# Point mutants of a nanobody against a bacterial DUF2958 protein

The target was a bacterial DUF2958 domain-containing protein.

Target sequence: MNSITSAALDQLPLSEIERVTFYKRDELTTDLISCEVCAANRDWFFHEEAQGWQLLLNHLAALPGFDADWFAAVSQPPFERSETIAYQRQ

Starting nanobody, numbered sequentially along its chain: EVQLVESGGGLVQPGRSLTLSCAASGSTVSWSFSGWYRQAPGKQRELVAAIYYDRILYADSVKGRFTISRDNAKNSIYLQMNSLRPEDTALYYCARRPQYKAGDRYWGQGTQVTVSS

All structures and binding outcomes described here were predicted by computer rather than measured.

1. The first mutant, A59L in CDR2 of the nanobody, had higher predicted affinity than the starting design. With alanine at this position, the nanobody could not be placed reliably on the target. With leucine it took up a defined pose, in which L59 just grazed target Q76. So light a contact hardly explained the gain, and the larger side chain may instead have helped to steady the nanobody's own binding surface. This mutant became the parent, the design on which further edits were made.

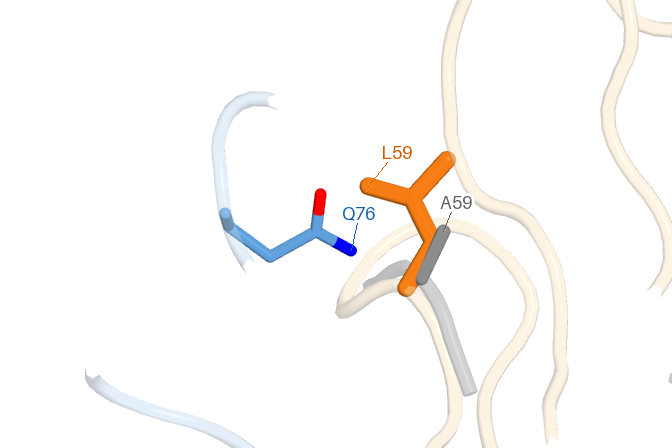
A59L beside target Q76, with the old side chain in gray, the new one in orange and the target in blue. Here and below, any dashes link polar atoms that lie close in one sampled model; a bond that most other predictions lack is treated as absent in the text.

2. L59V, at the same CDR2 position, lowered predicted affinity sharply. The parent's leucine had brushed target Q76, whereas the valine mutant had no dependable binding geometry. Valine is also hydrophobic, but it is shorter and branches at the β-carbon, next to the backbone, so either its reach or its shape could have been responsible. L59 was kept.

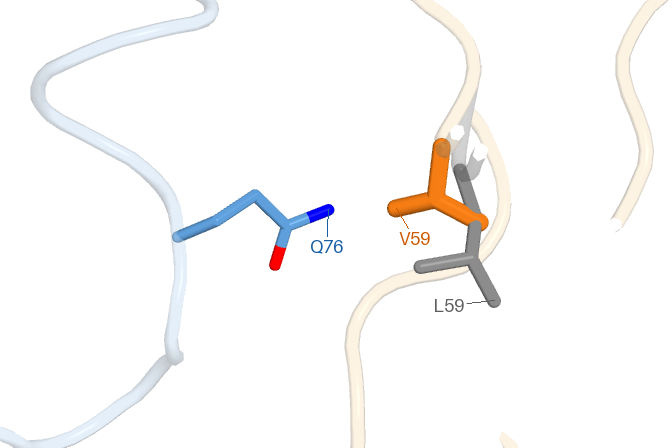
L59V laid onto the parent's pose, with target Q76.

3. With L59I, predicted affinity was much lower than the parent's. The position of the nanobody became uncertain, leaving no clear counterpart to the glancing contact with target Q76. Isoleucine matches leucine in size but shares valine's β-branch. Taken with the alanine and valine results, this suggested that the position needed leucine's particular shape as well as its bulk. The parent was unchanged.

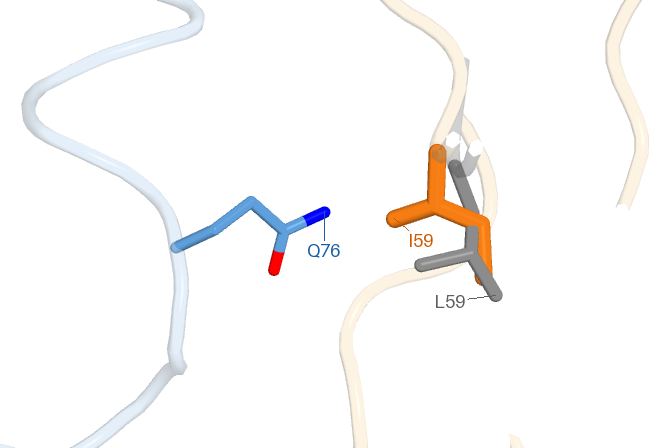
L59I superimposed on the parent's pose, next to target Q76.

4. G103Y, in CDR3, gave lower predicted affinity. In the parent, the backbone of G103 formed a hydrogen bond to target E49, but the tyrosine mutant settled into no convincing pose. Having no side chain, glycine can bring the main chain close to a partner and adopt turns that other residues resist. A large aromatic ring may have prevented that close approach. The glycine stayed.

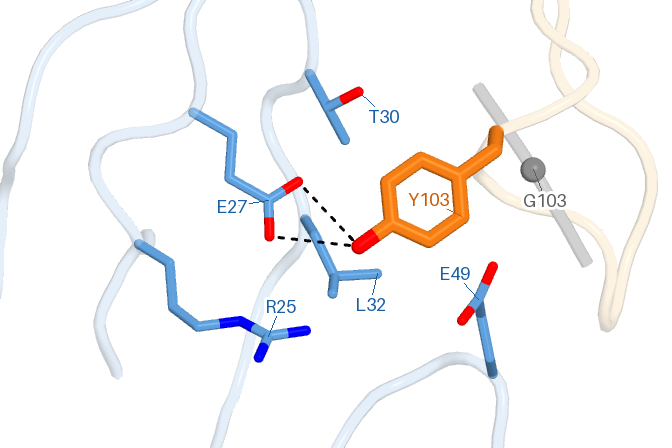
G103Y among target R25, E27, T30, L32 and E49.

5. The CDR2 edit L57Y left predicted affinity essentially unchanged. L57 had rested against F71 and A72 in a helix of the target, and tyrosine kept both contacts while also reaching target D69. Elsewhere, however, the nanobody framework lost the contacts of Y37 and R45 with target F79, and that of L47 with target P78. The gain in one place may have been offset by the losses in another. The edit was not carried forward.

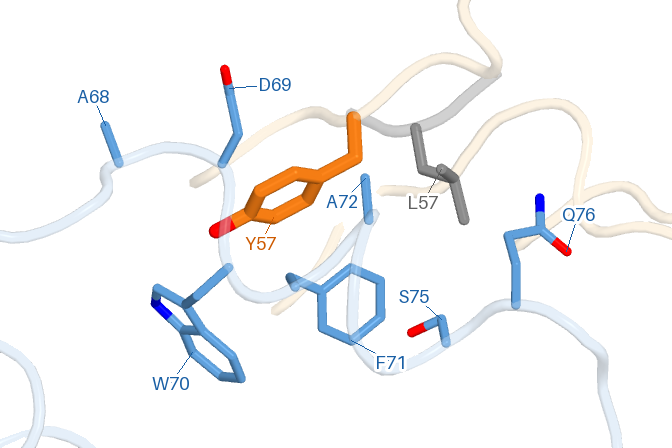
L57Y with target A68, D69, W70, F71, A72, S75 and Q76.

6. R55G, also in CDR2, caused a large fall in predicted affinity. The arginine had lain against target W70 and F71, and without it no reliable complex was modelled. Although arginine ends in a charge, its long hydrocarbon stem can cover aromatic rings. Glycine offers no such surface and makes a loop more flexible, and either effect could have contributed. The parent retained R55.

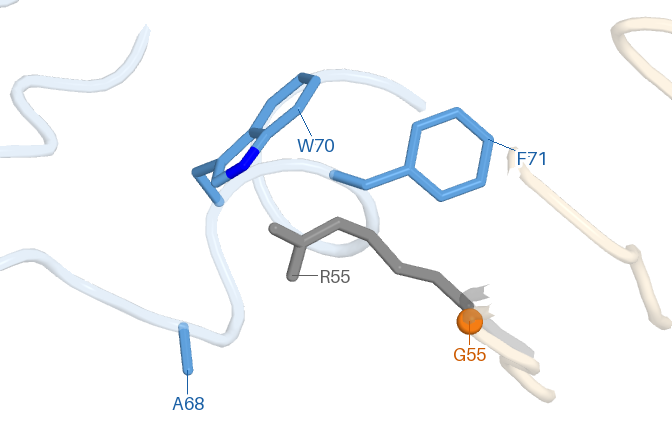
R55G laid onto the parent's pose, with target A68, W70 and F71.

7. The Y52H mutant, altered in CDR2, had far lower predicted affinity. Y52 had done two jobs, forming hydrogen bonds to target E48 and W53 and fitting against target W70 and F71. With histidine, the binding mode was no longer well defined. Histidine can also form hydrogen bonds, but its smaller, more polar ring probably could not reach the same partners while filling the aromatic site. The edit was discarded.

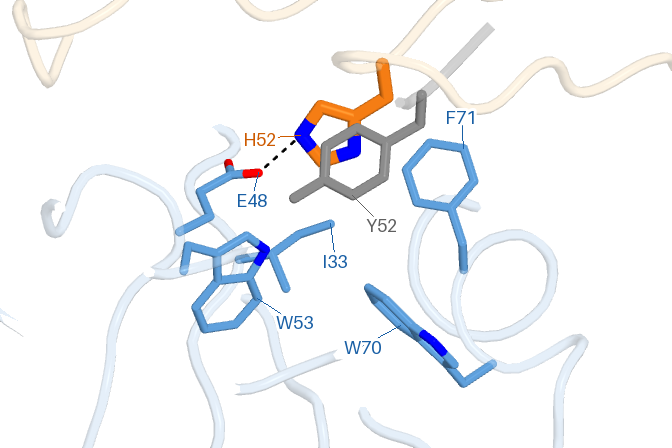
Y52H surrounded by target I33, E48, W53, W70 and F71.

8. R97K, in CDR3, made predicted affinity much higher. Arginine had lain against target E48 and formed a salt bridge with it, whereas lysine made both kinds of contact with the neighbouring E49. The positive charge was thus preserved but changed partners. Lysine's compact tip may have suited target E49 better, or left more room around target E48 for nanobody Y52. The gain came even though nanobody R55 lost its contact with target F71, and nanobody R105 lost a hydrogen bond to the backbone of target D31. A59L/R97K became the parent.

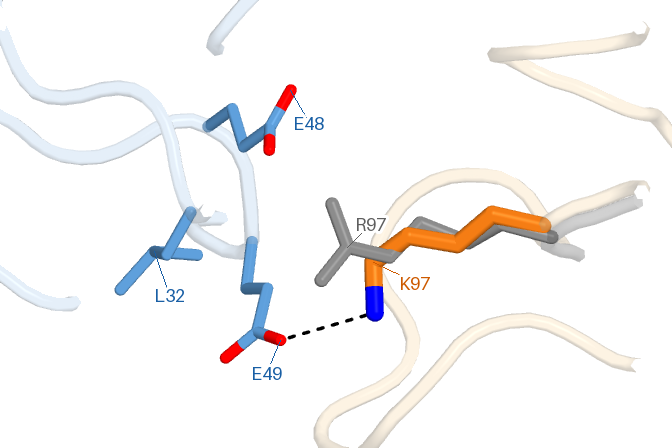
R97K with target L32, E48 and E49.

9. Y52H was made again, now in the K97 parent, and predicted affinity dropped steeply. In this parent Y52 still formed hydrogen bonds to target E48 and W53 and still sat against target W70 and F71. The histidine mutant again lacked a trustworthy pose. An edit can behave differently once its surroundings change, but the new salt bridge apparently did nothing to relieve the need for tyrosine. Y52 was retained.

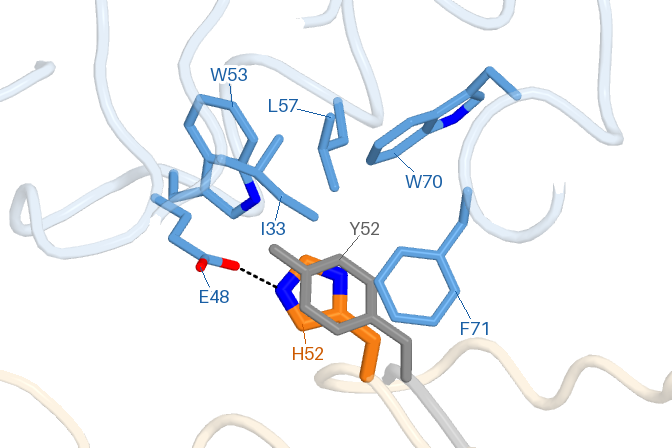
Y52H with target I33, E48, W53, L57, W70 and F71.

10. Predicted affinity was much lower for the CDR3 mutant Y100T. The tyrosine had spread across target A50, Q51 and W53, where a loop runs into a helix. Threonine made no persistent contact with the target. Both residues carry a hydroxyl group, so the loss pointed to the reach and broad face of the ring as the useful features. The parent kept Y100.

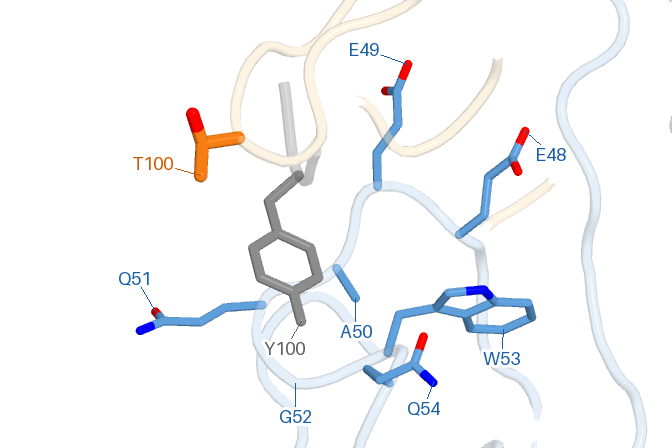
Y100T beside the target stretch from E48 to Q54.

11. G103V, in CDR3, lowered predicted affinity greatly. The hydrogen bond from the glycine backbone to target E49 disappeared, and valine only skimmed that residue. Valine's branched side chain restricts the backbone and may have pushed the loop out of position. Since tyrosine had also been unfavorable in the earlier parent, the likeliest reading was that this site needed the small size or conformational freedom of glycine. G103 remained.

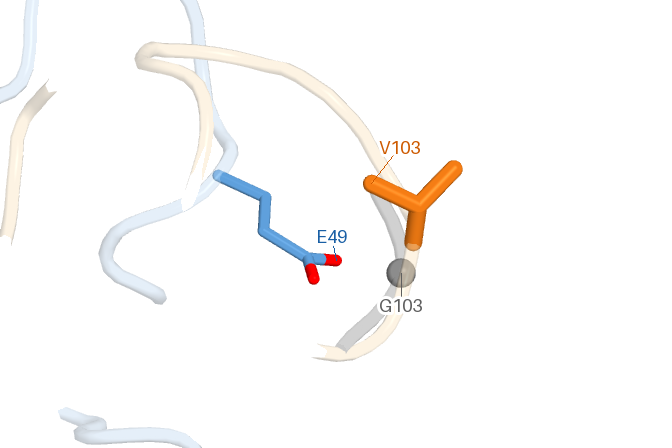
G103V next to target E49.

12. The mutant R105N, further along CDR3, had lower predicted affinity than the parent. Arginine had formed a hydrogen bond to the backbone of target T30, while asparagine made only a marginal contact there. Asparagine can donate hydrogen bonds too, but it is considerably shorter and probably could not span the gap. Losing a positive charge near an acidic part of the target may also have mattered. The edit was dropped.

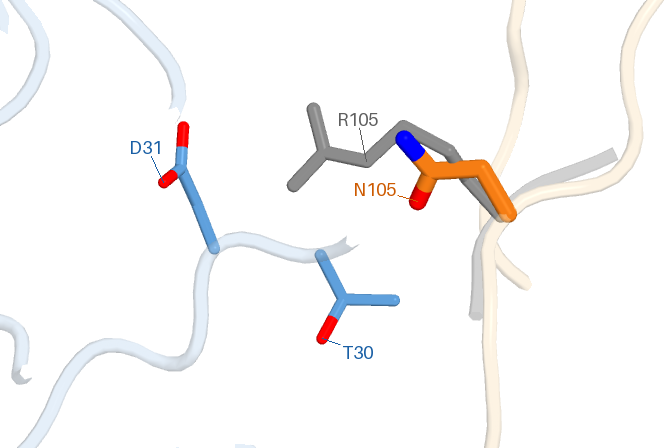
R105N with target T30 and D31.

13. D104K reversed a charge in CDR3 and gave far lower predicted affinity. Aspartate had nestled against target T30, but lysine found no lasting partner on the target. Nanobody K97 gained a salt bridge with target E48, which was not enough to compensate. Placing another positive residue in a loop that already held K97 and R105 may have altered its shape. Extra positive charge was therefore no automatic benefit against this acidic surface, and D104 was kept.

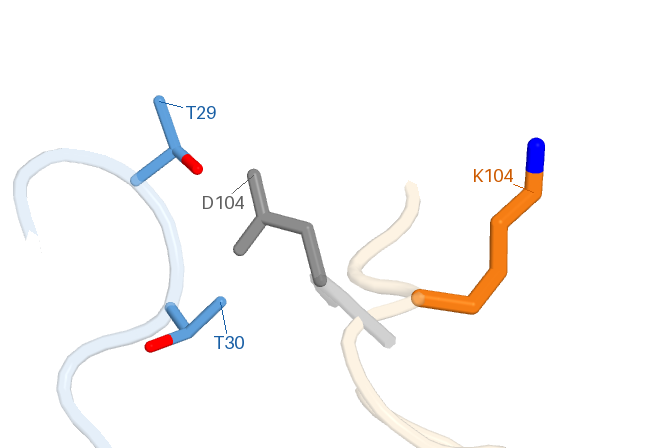
D104K with target T29 and T30.

14. With Y52F in CDR2, predicted affinity fell a long way. Phenylalanine preserved the ring that had met target W70 and F71, but lacked the hydroxyl available for hydrogen bonding to target E48 and W53. The mutant could not be positioned with any certainty. Because the two residues differ by a single oxygen atom, this was the clearest sign that aromatic packing alone was insufficient and that the hydroxyl mattered. The parent stood.

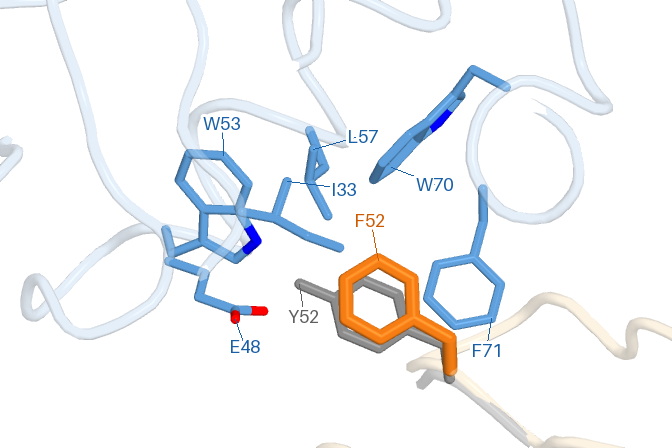
Y52F laid onto the parent's pose, with target I33, E48, W53, L57, W70 and F71.

15. Y52Q resulted in much lower predicted affinity. Glutamine offered polar groups that might have served target E48 and W53, but no ring to set against target W70 and F71, and no clear pose emerged. Together with histidine and phenylalanine, it implied that the site required both an aromatic ring and a hydrogen-bonding group at tyrosine's full reach. Y52 was again retained.

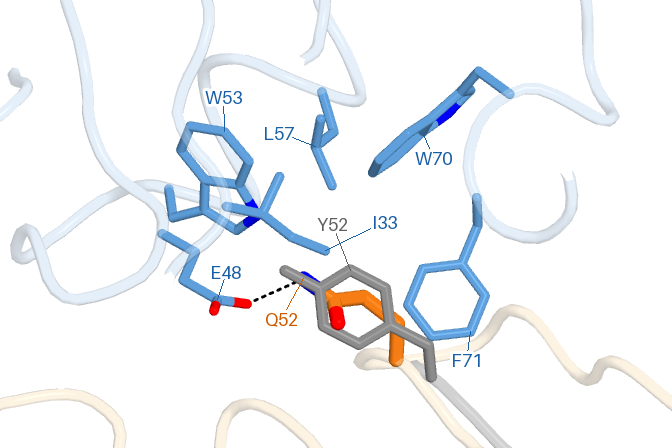
Y52Q among target I33, E48, W53, L57, W70 and F71.

16. R55L, in CDR2, raised predicted affinity. In the parent, R55 touched target W70 and formed a hydrogen bond to the backbone of target A68. Leucine gave up that bond but lay against both W70 and F71 of the target, and nanobody Y100 gained a contact with target G52. Read alongside the earlier R55G mutant, this suggested that the position chiefly needed nonpolar surface to cover the two rings, and could do without arginine's charge. The edit was kept.

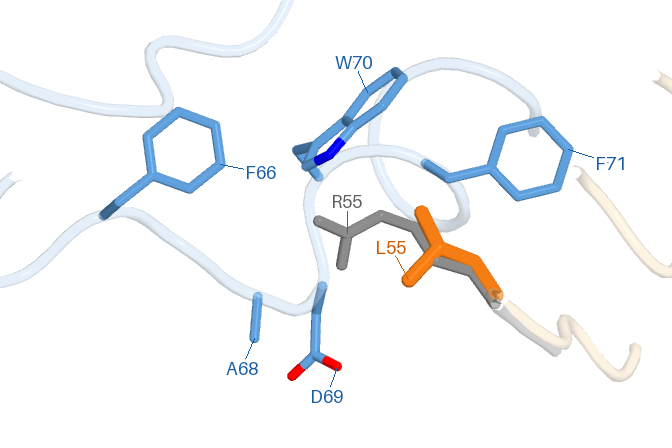
R55L with target F66, A68, D69, W70 and F71.

The best design of the series was R55L/A59L/R97K. Its predicted affinity was far higher than that of the starting nanobody, and its interface was modelled with confidence.

Final sequence: EVQLVESGGGLVQPGRSLTLSCAASGSTVSWSFSGWYRQAPGKQRELVAAIYYDLILYLDSVKGRFTISRDNAKNSIYLQMNSLRPEDTALYYCARKPQYKAGDRYWGQGTQVTVSS

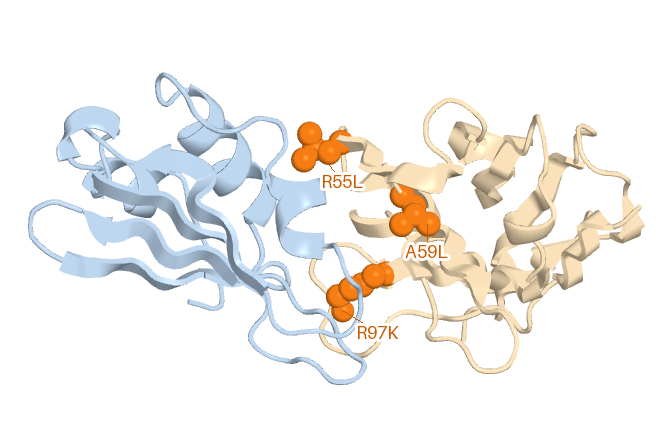
The whole final complex, with the target in pale blue, the nanobody in pale orange and the side chains of R55L/A59L/R97K as orange spheres.

Overall, the predictions favored a binder that covered the target's aromatic residues W53, W70 and F71 while supplying well-placed polar partners for its E48 and E49. In CDR2, this meant tyrosine at 52, for both its ring and its hydroxyl, and leucine at 55 against target W70 and F71. Position 57 accepted leucine or tyrosine, whereas 59 favored leucine over alanine, valine and isoleucine for reasons the contacts did not reveal. In CDR3, the preferred residues were lysine at 97 for a salt bridge to target E49, tyrosine at 100 to cover target A50 through W53, and glycine at 103 for a backbone hydrogen bond to target E49. Nanobody D104 and R105 engaged the target loop at T30.

Other nanobody positions contributed to the final modelled interface but were never varied, so their preferences remained untested. Nanobody F33 and A50 met target F71, and nanobody Y53 lay against target W53, Q54 and L57. The framework residues Y37, R45, L47 and W107 together held the target loop containing Q76, P78 and F79.

The predictions argued against replacing the binder's Y52 even with a close relative, stripping the side chain from 55, or putting a small or β-branched residue at 59. They also disfavored shortening 100 or 105, adding bulk at 103 and reversing the charge at 104.